# Designing a minibinder for a universal stress protein

The target is a universal stress protein from Hyphomicrobiales.

Target sequence: MYKHILLPTDGSDLSKAAVKHGIELAKTIGARVTALVVSTPLNSLVVDPSVVSSALDQYKALVAEQTAKYLDNVRNNALKAGVECSALCIEHDKPYEAIVDTAKKQGCDLVVMASHGLRGVSAILGSETLKVLTHTSVPILVYR

Starting binder: MTIIDIYRDKPEPGLRIAEIVASNGEEWEFFARTEEDMDKFINTLVGILREKGIDFKIYVYEFR

Predicted structure:
């Protein structure tokens, strides 16, 4: 019986559906969930660090607000289902490493994730799913 | 090209894949590295789907 399910999400429609199904599975089997958003470090996005530090701060705040909204929605859906939910946002250059490390650190025994994400990012999430598969022995359930 | 097609061309020994096709149109793939993990998932899933009255087909593959 699975006890703790990791639910990675990038906010795409498919990943949101995978999270919803993961919460329903957790409800049925009595598992708890951890929702995980992996964000790209802003230092790796900045071409010229001398350009307008206040605009960068405003961008960081916007991204953080959007991330918090995604995770609040997940927590609310879990609450409605009676499922214990923790929410994490991790800044990391390699999303698959953050996913694998979080599963290990949190003691997750199942990962539920989408086969791909958003179009502008999503083609890479297909390869991130493959990288997760090749870097952990934790079972993975993929929603198509 | 599906995830199974990718692994067919570059097999990892011991990897097990279950494709689940439910009557509600949803499709899932389950990946496990041991027979025990696959059996645990299949038993769990079958119990859930039967309790909910959802018909399904499961196709299991093992790469050696």
């Amino acid at each position: 019986m699975y006890k703790h399910i990791l639910l990675p999400t990038d906010g795409s429609d498919l990943s949101k559906a995978a999270v919803k199904h993961g919460i329903e599975l957790a409800k049925t089997i009595g598992a708890r969930v951890t929702a995980l958003v992996v964000s790209t470090p802003l230092n790796s996005l900045v071409v010229d660090p001398s350009v307008v530090s206040s605009a960068l701060d405003q961008y960081k705040a916007l991204v953080a607000e959007q991330t918090a909204k995604y995770l609040d929605n997940v927590r609310n859906n879990a609450l409605k289902a009676g499922v214990e939910c923790s929410a994490l946002c991790i800044e990391h250059d390699k999303p698959y490493e953050a996913i694998v490390d979080t599963a290990k650190k949190q003691g997750c025994d199942l990962v539920v994730m989408a086969s791909h994400g958003l179009r502008g990012v999503s083609a890479i999430l297909g390869s991130e799913t493959l990288k997760v598969l090749t870097h952990t022995s934790v079972p993975i359930l993929v929603y198509r | 090209m599906t995830i199974i097609d990718i692994y067919r061309d570059k097999p990892e020994p011991g990897l097990r894949i279950a494709e689940i096709v439910a009557s509600n149109g949803e499709e899932w793939e389950f990946f496990a590295r041991t027979e025990e993990d696959m059996d645990k998932f299949i038993n769990t899933l079958v119990g859930i789907l039967r309790e909910k009255g959802i018909d399904f087909k499961i196709y299991v593959y093992e790469f050696r």

All structures and binding effects here are computed predictions, not measurements.

## The paired strands and helix 1

Problem 1. Do E29Y and F30M make this a better or a worse binder?

Solution. Neither; predicted binding stays comparable. In binder strand 2, Y29 keeps the backbone hydrogen bonding to target V142 but gives up a salt bridge to target R144. M30 still covers target P139 and L141, trading I140 for L110, so flexible methionine seems an adequate hydrophobic substitute. The starting design remains the baseline, the best so far, which only an improvement replaces.

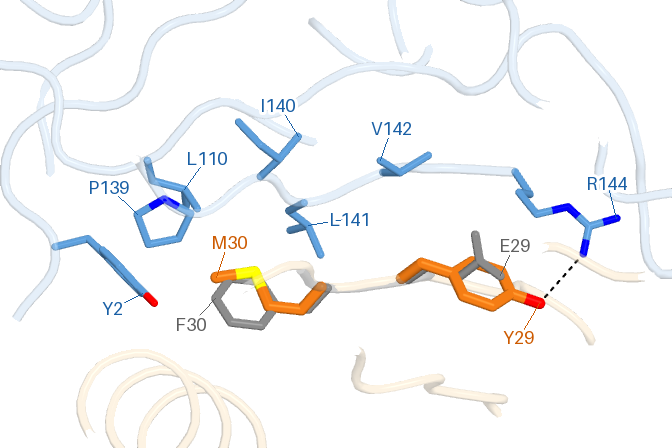
E29Y and F30M near target P139, L141, V142 and R144, with old side chains gray, new ones orange and target residues blue. In every panel, a dashed line is a polar contact in that particular model; the description keeps to bonds found in a majority of the models.

Problem 2. What happens to binding when the binder carries I3R and F41I?

Solution. It probably deteriorates. In helix 1, I3 grazes target L130 and V142, whereas R3 brings positive charge against target R144. In helix 2, I41 keeps target Y2 but loses L141. Repulsion, lost packing or both could be responsible.

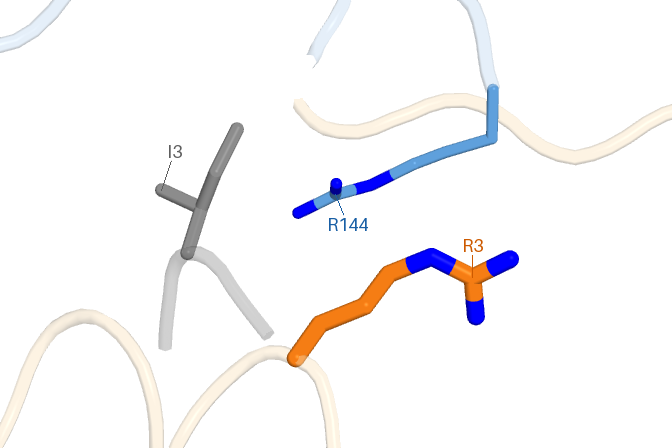
I3R beside target R144, with the old binder laid onto the new pose.

Problem 3. Would the binder bind better or worse after E19Q?

Solution. Neither; predicted binding is similar. E19, in strand 1, only brushes target R144, and Q19 makes no lasting contact. Binder E27 also loses its salt bridge to that arginine, apparently at little cost.

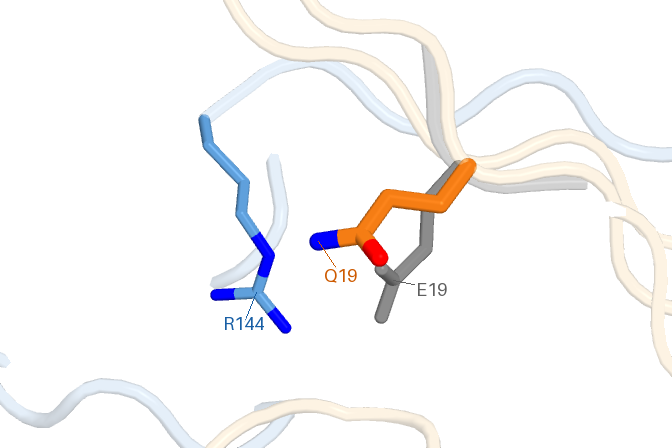
E19Q near target R144.

Problem 4. Is binding impaired by E12R and F31Y?

Solution. No, it is predicted to be preserved. Loop residue 12 loses only a faint contact with target T134. In strand 2, Y31 packs against target L133 and V142 and pairs with the backbone of target I140, just as phenylalanine does.

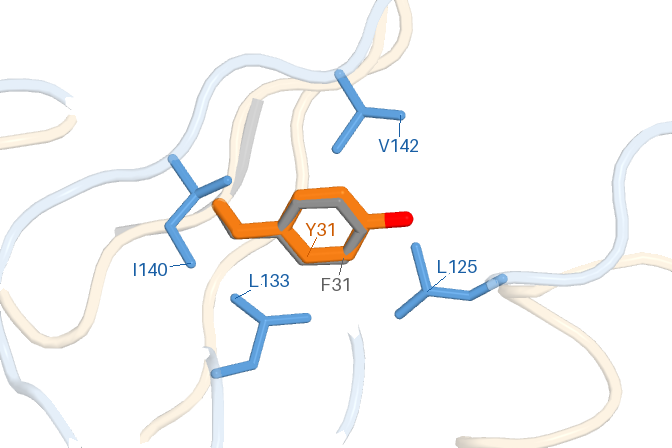
F31Y among target L125, L133, I140 and V142.

Problem 5. I need a binder at least as good as the baseline. Does the variant with F30M and F31N clear that bar?

Solution. No, it is predicted to fall far short, and cannot be placed reliably on the target. Since F30M is tolerated in trial 1, suspicion falls on N31, perhaps too short to replace the ring's contact with target L133.

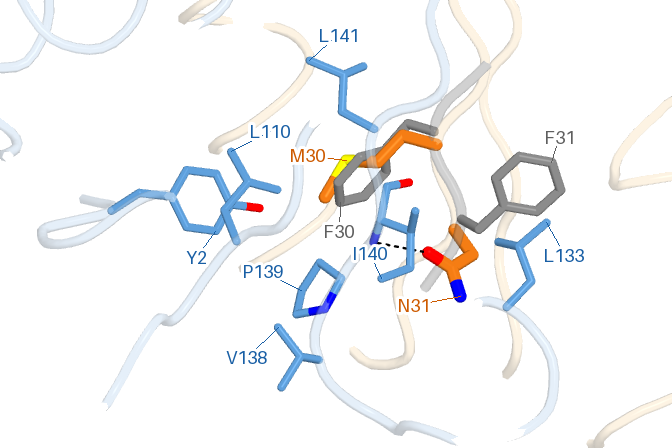
F30M and F31N near target L133, P139, I140 and L141.

Problem 6. Do Y7H and K52H make this a better or a worse binder?

Solution. A worse one, by prediction. Y7, in helix 1, rests on target L130 and L133, while the smaller, more polar H7 holds neither. Position 52, in helix 2, skims target T28 either way, making Y7H the likelier cause.

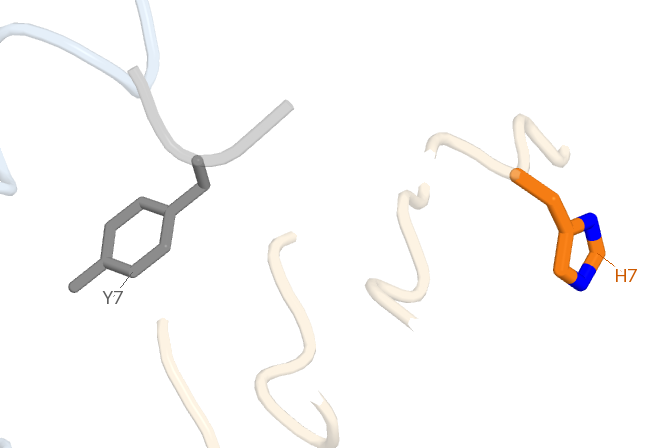
Y7H, with the old binder laid onto the new pose and no target residue close enough to draw.

## Strand 2 and the neighboring helix 2

Problem 7. What happens to binding when the binder carries E26R?

Solution. It probably stays level. In strand 2, E26 hydrogen-bonds to target H21 and lies against Y143, while R26 instead forms a salt bridge with target E24. This position seems to accept either charge.

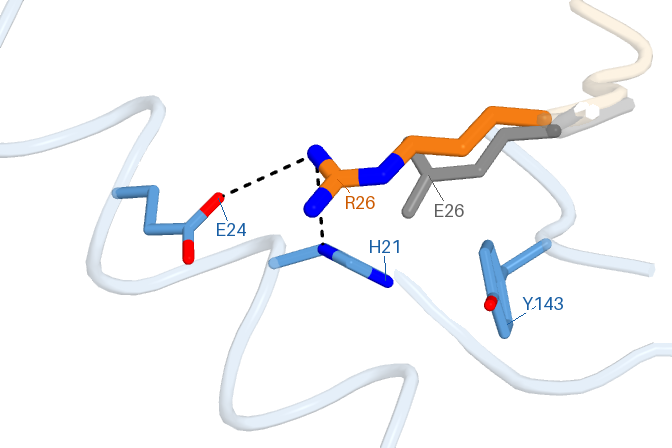
E26R near target H21, E24 and Y143.

Problem 8. Would the binder bind better or worse after E19D and I48L?

Solution. Neither; it should be similar. D19 drops a marginal contact with target R144. In helix 2, L48 keeps target T28 but loses I29, a difference that appears unimportant.

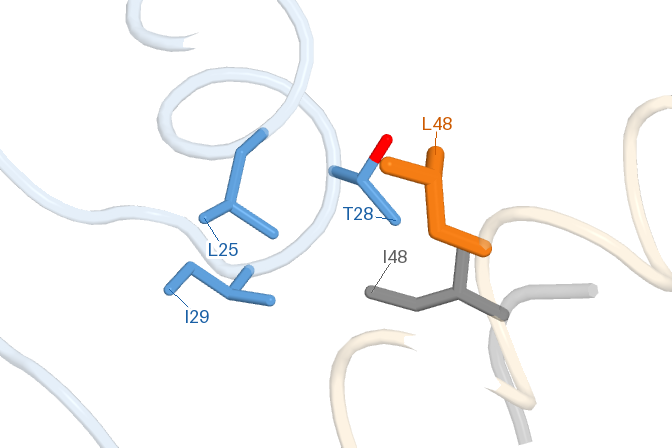
I48L facing target L25, T28 and I29.

Problem 9. Is binding impaired by F30M and F41R?

Solution. Yes, severely in the prediction, and no dependable bound arrangement emerges. Given the earlier tolerance of F30M, the likelier problem is R41, which puts a charge where a ring meets target Y2 and L141.

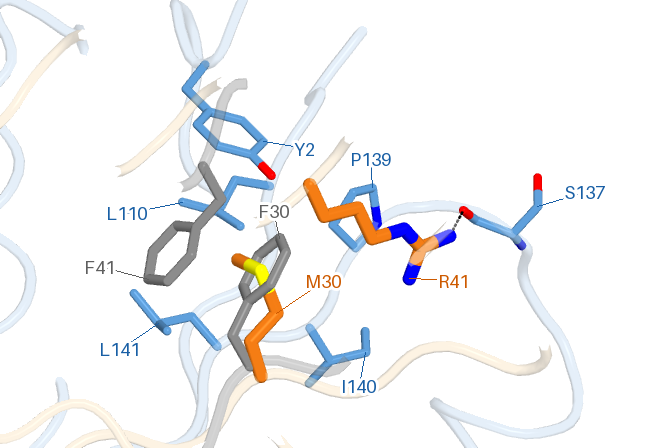
F30M and F41R near target Y2, L110, P139 and L141.

Problem 10. Does the variant with E26I and W28A at least equal the baseline?

Solution. Yes, it is predicted to match it. I26 packs against target H21 and Y143. Also in strand 2, W28 spans target H21, L141, V142 and Y143, but A28 touches only Y143. The large ring looks dispensable, although I26 may compensate.

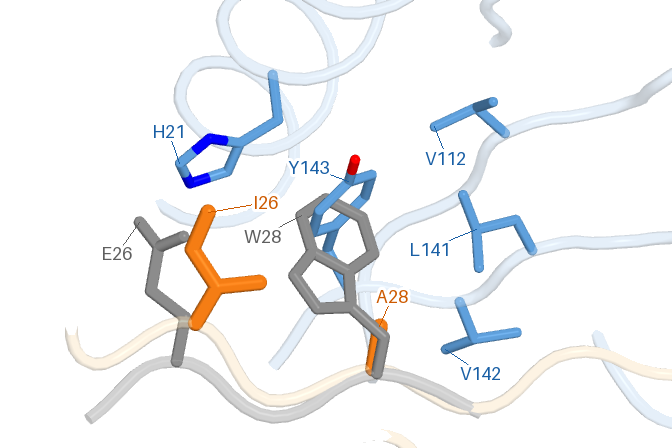
E26I and W28A near target H21, L141, V142 and Y143.

Problem 11. Do E19D and F31D make this a better or a worse binder?

Solution. A much worse one, by prediction, with no trustworthy placement. E19D is tolerated in trial 8, which points to D31: a short, charged side chain is probably costly to bury beside target L133 and V142.

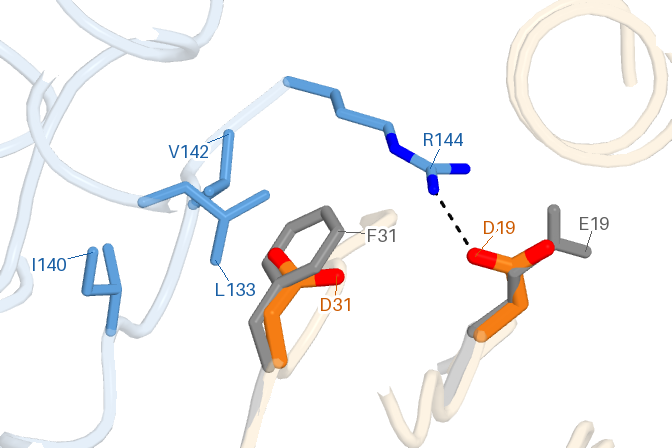
E19D and F31D near target L133, I140, V142 and R144.

## The binder's amino terminus and strand 2

Problem 12. What happens to binding when the binder carries M1P and F31Q?

Solution. It probably improves, and this variant becomes the baseline. Binder position 1 has no stable contact before or after. Q31 keeps the backbone pairing with target I140 but loses the ring's packing. Elsewhere, binder W28 gains target V112 and binder T44 gains target Y2. These contacts do not clearly explain the improvement or assign it to either substitution.

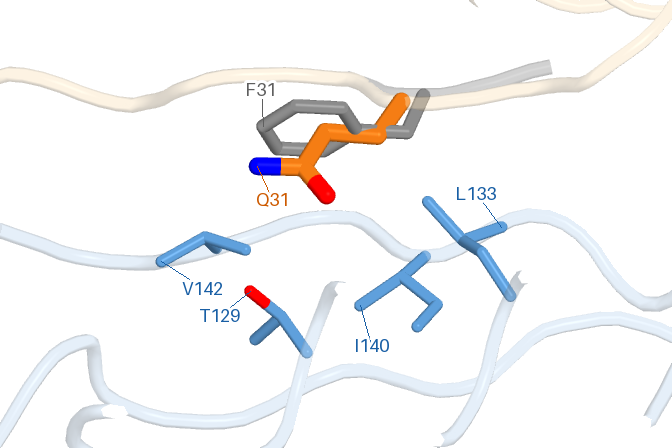
F31Q among target T129, L133, I140 and V142.

Problem 13. Would the binder bind better or worse after W28M?

Solution. Better, the prediction says, so W28M joins the baseline. M28 keeps target L141 and Y143 while releasing H21, V112 and V142. Meanwhile, binder P1 gains packing on target I124 and a backbone hydrogen bond to target R144, and binder I3 reaches target L133. A slimmer side chain may let the binder settle differently.

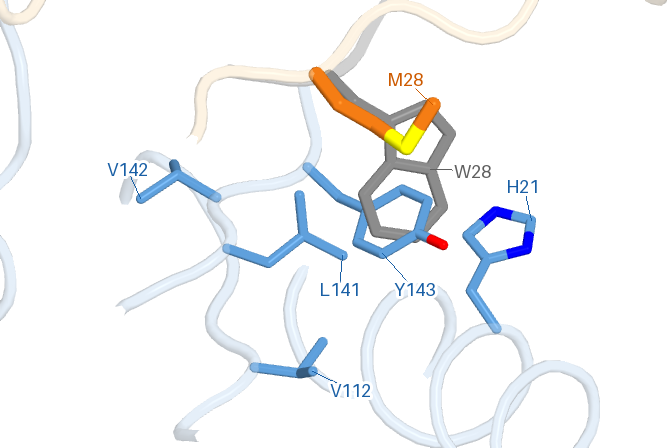
W28M near target H21, V112, L141, V142 and Y143.

## The helices and the strand edge

Problem 14. Is binding impaired by E29K and I48K?

Solution. Yes, the predicted loss is large, and the binder's placement becomes uncertain. K29 replaces a salt-bridge partner of target R144 with a like charge, and K48 adds charge near target L25 and T28. Trial 1 tolerates losing that bridge, so the new charges are more suspect, though their effects cannot be separated.

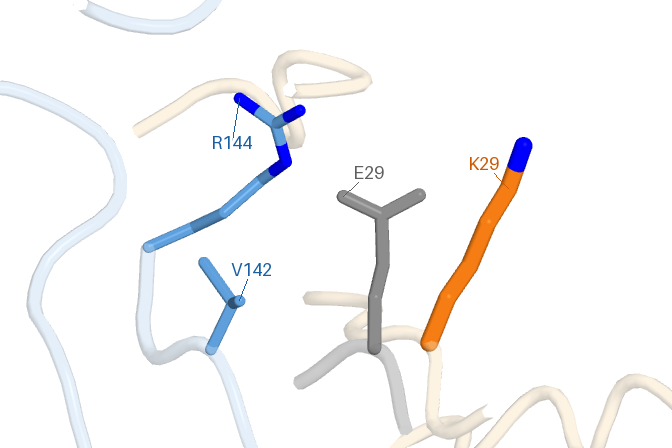
E29K near target V142 and R144, with the variant laid onto the earlier design's pose.

Problem 15. Does the F41E variant at least equal the baseline?

Solution. No, it is predicted to fall far short, with no convincing complex. This lone substitution removes the ring from target Y2 and L141, and that largely nonpolar patch presumably offers a carboxylate little compensation for losing water.

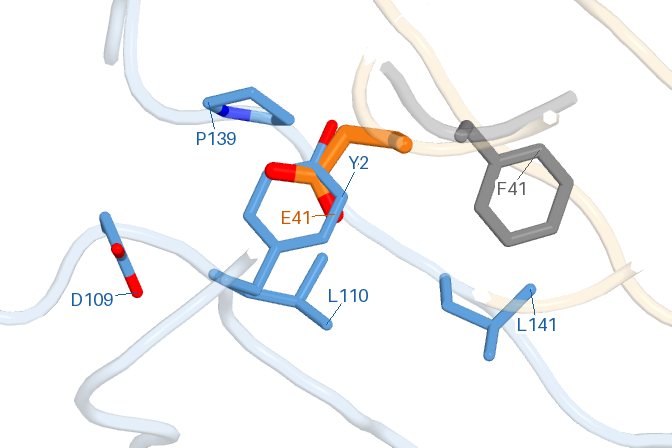
F41E near target Y2, D109, L110 and L141, with the variant laid onto the earlier design's pose.

Problem 16. Does I3Y make this a better or a worse binder?

Solution. A far worse one, by prediction, lacking any reliable binding position. Binder I3 nestles against target L133, where tyrosine may be too bulky.

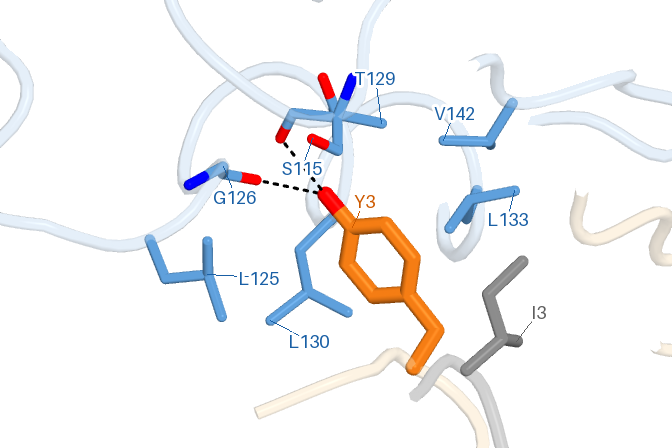
I3Y near target L125, L130, L133 and V142.

Problem 17. What happens to binding when the binder carries E27A and F41L?

Solution. It probably deteriorates sharply. In strand 2, A27 retains backbone pairing with target R144. L41 keeps target Y2 but trades L141 for L110, while binder F30 loses target P139. Every variant lacking F41 fares worse, which suggests the ring matters, though E27A may contribute.

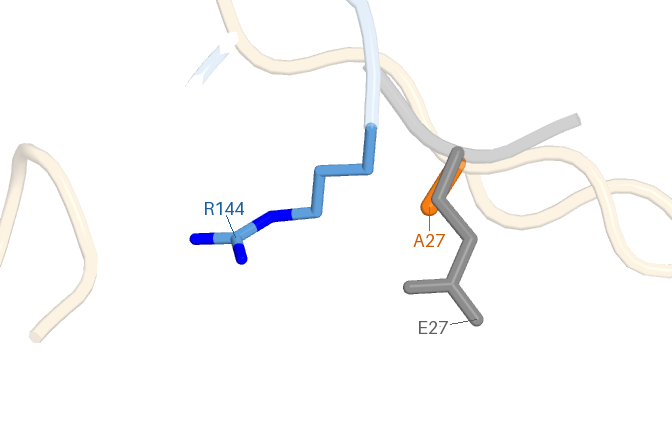
E27A beside target R144.

Problem 18. Would the binder bind better or worse after E26V and T44I?

Solution. Better, as modelled, and both enter the baseline. V26 exchanges target H21 for Y143. In helix 2, T44 only grazes the target, whereas I44 packs against target M1, Y2 and I29. Filling that hydrophobic patch plausibly helps, but neither substitution is tested alone.

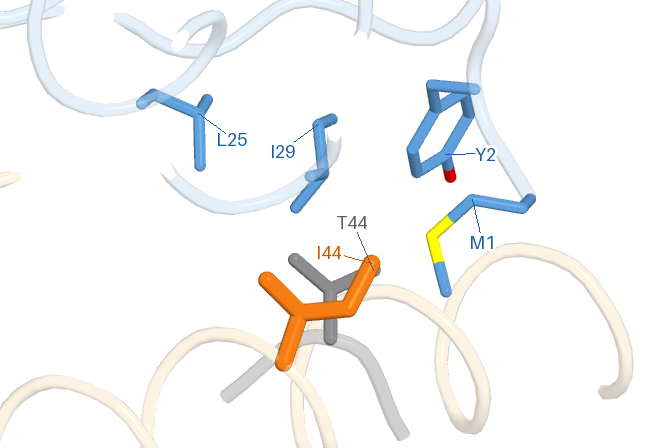
T44I among target M1, Y2, L25 and I29.

Problem 19. Is binding impaired by Q31F?

Solution. Yes, it is predicted to weaken, so Q31 stays. In this baseline, Q31 both packs against target L133 and hydrogen-bonds to its backbone. F31 adds target V142 but cannot make that bond, and binder P1 and I3 lose their contacts from trial 13. Glutamine may offer polar reach that the shorter asparagine and aspartate lack.

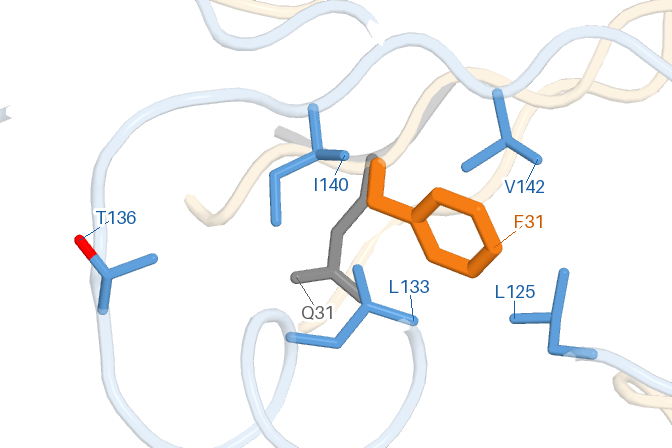
Q31F among target L125, L133, T136, I140 and V142.

## What the target wants

The best design comes from trial 18 and carries M1P, E26V, W28M, F31Q and T44I. It is predicted to bind far better than the start, with a confidently modelled interface.

Final binder: PTIIDIYRDKPEPGLRIAEIVASNGVEMEFQARTEEDMDKFINILVGILREKGIDFKIYVYEFR

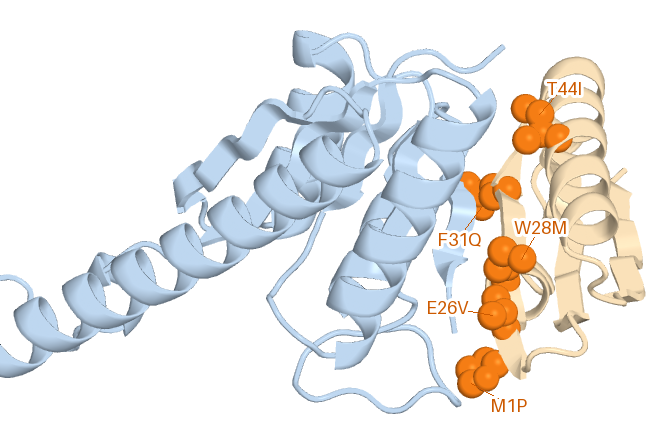
The final complex, with the target pale blue, the binder pale orange and side chains that differ from the start as orange spheres.

The predictions favor a binder strand whose residues 27, 29 and 31 pair through their backbones with target R144, V142 and I140. Along it, they favor methionine at 28 against target L141 and Y143, a hydrophobic residue at 30 over target P139, and glutamine at 31 reaching target L133.

On one flank, they favor binder F41 against target L141 and, less certainly, I44 against target M1, Y2 and I29. On the other, they favor compact I3 and aromatic Y7 near target L133. Binder positions 12, 19 and 26 appear permissive.

The predictions argue against replacing binder F41, enlarging position 3, or putting asparagine or aspartate at 31. From paired substitutions, they also caution against histidine at 7 and lysine at 29 or 48.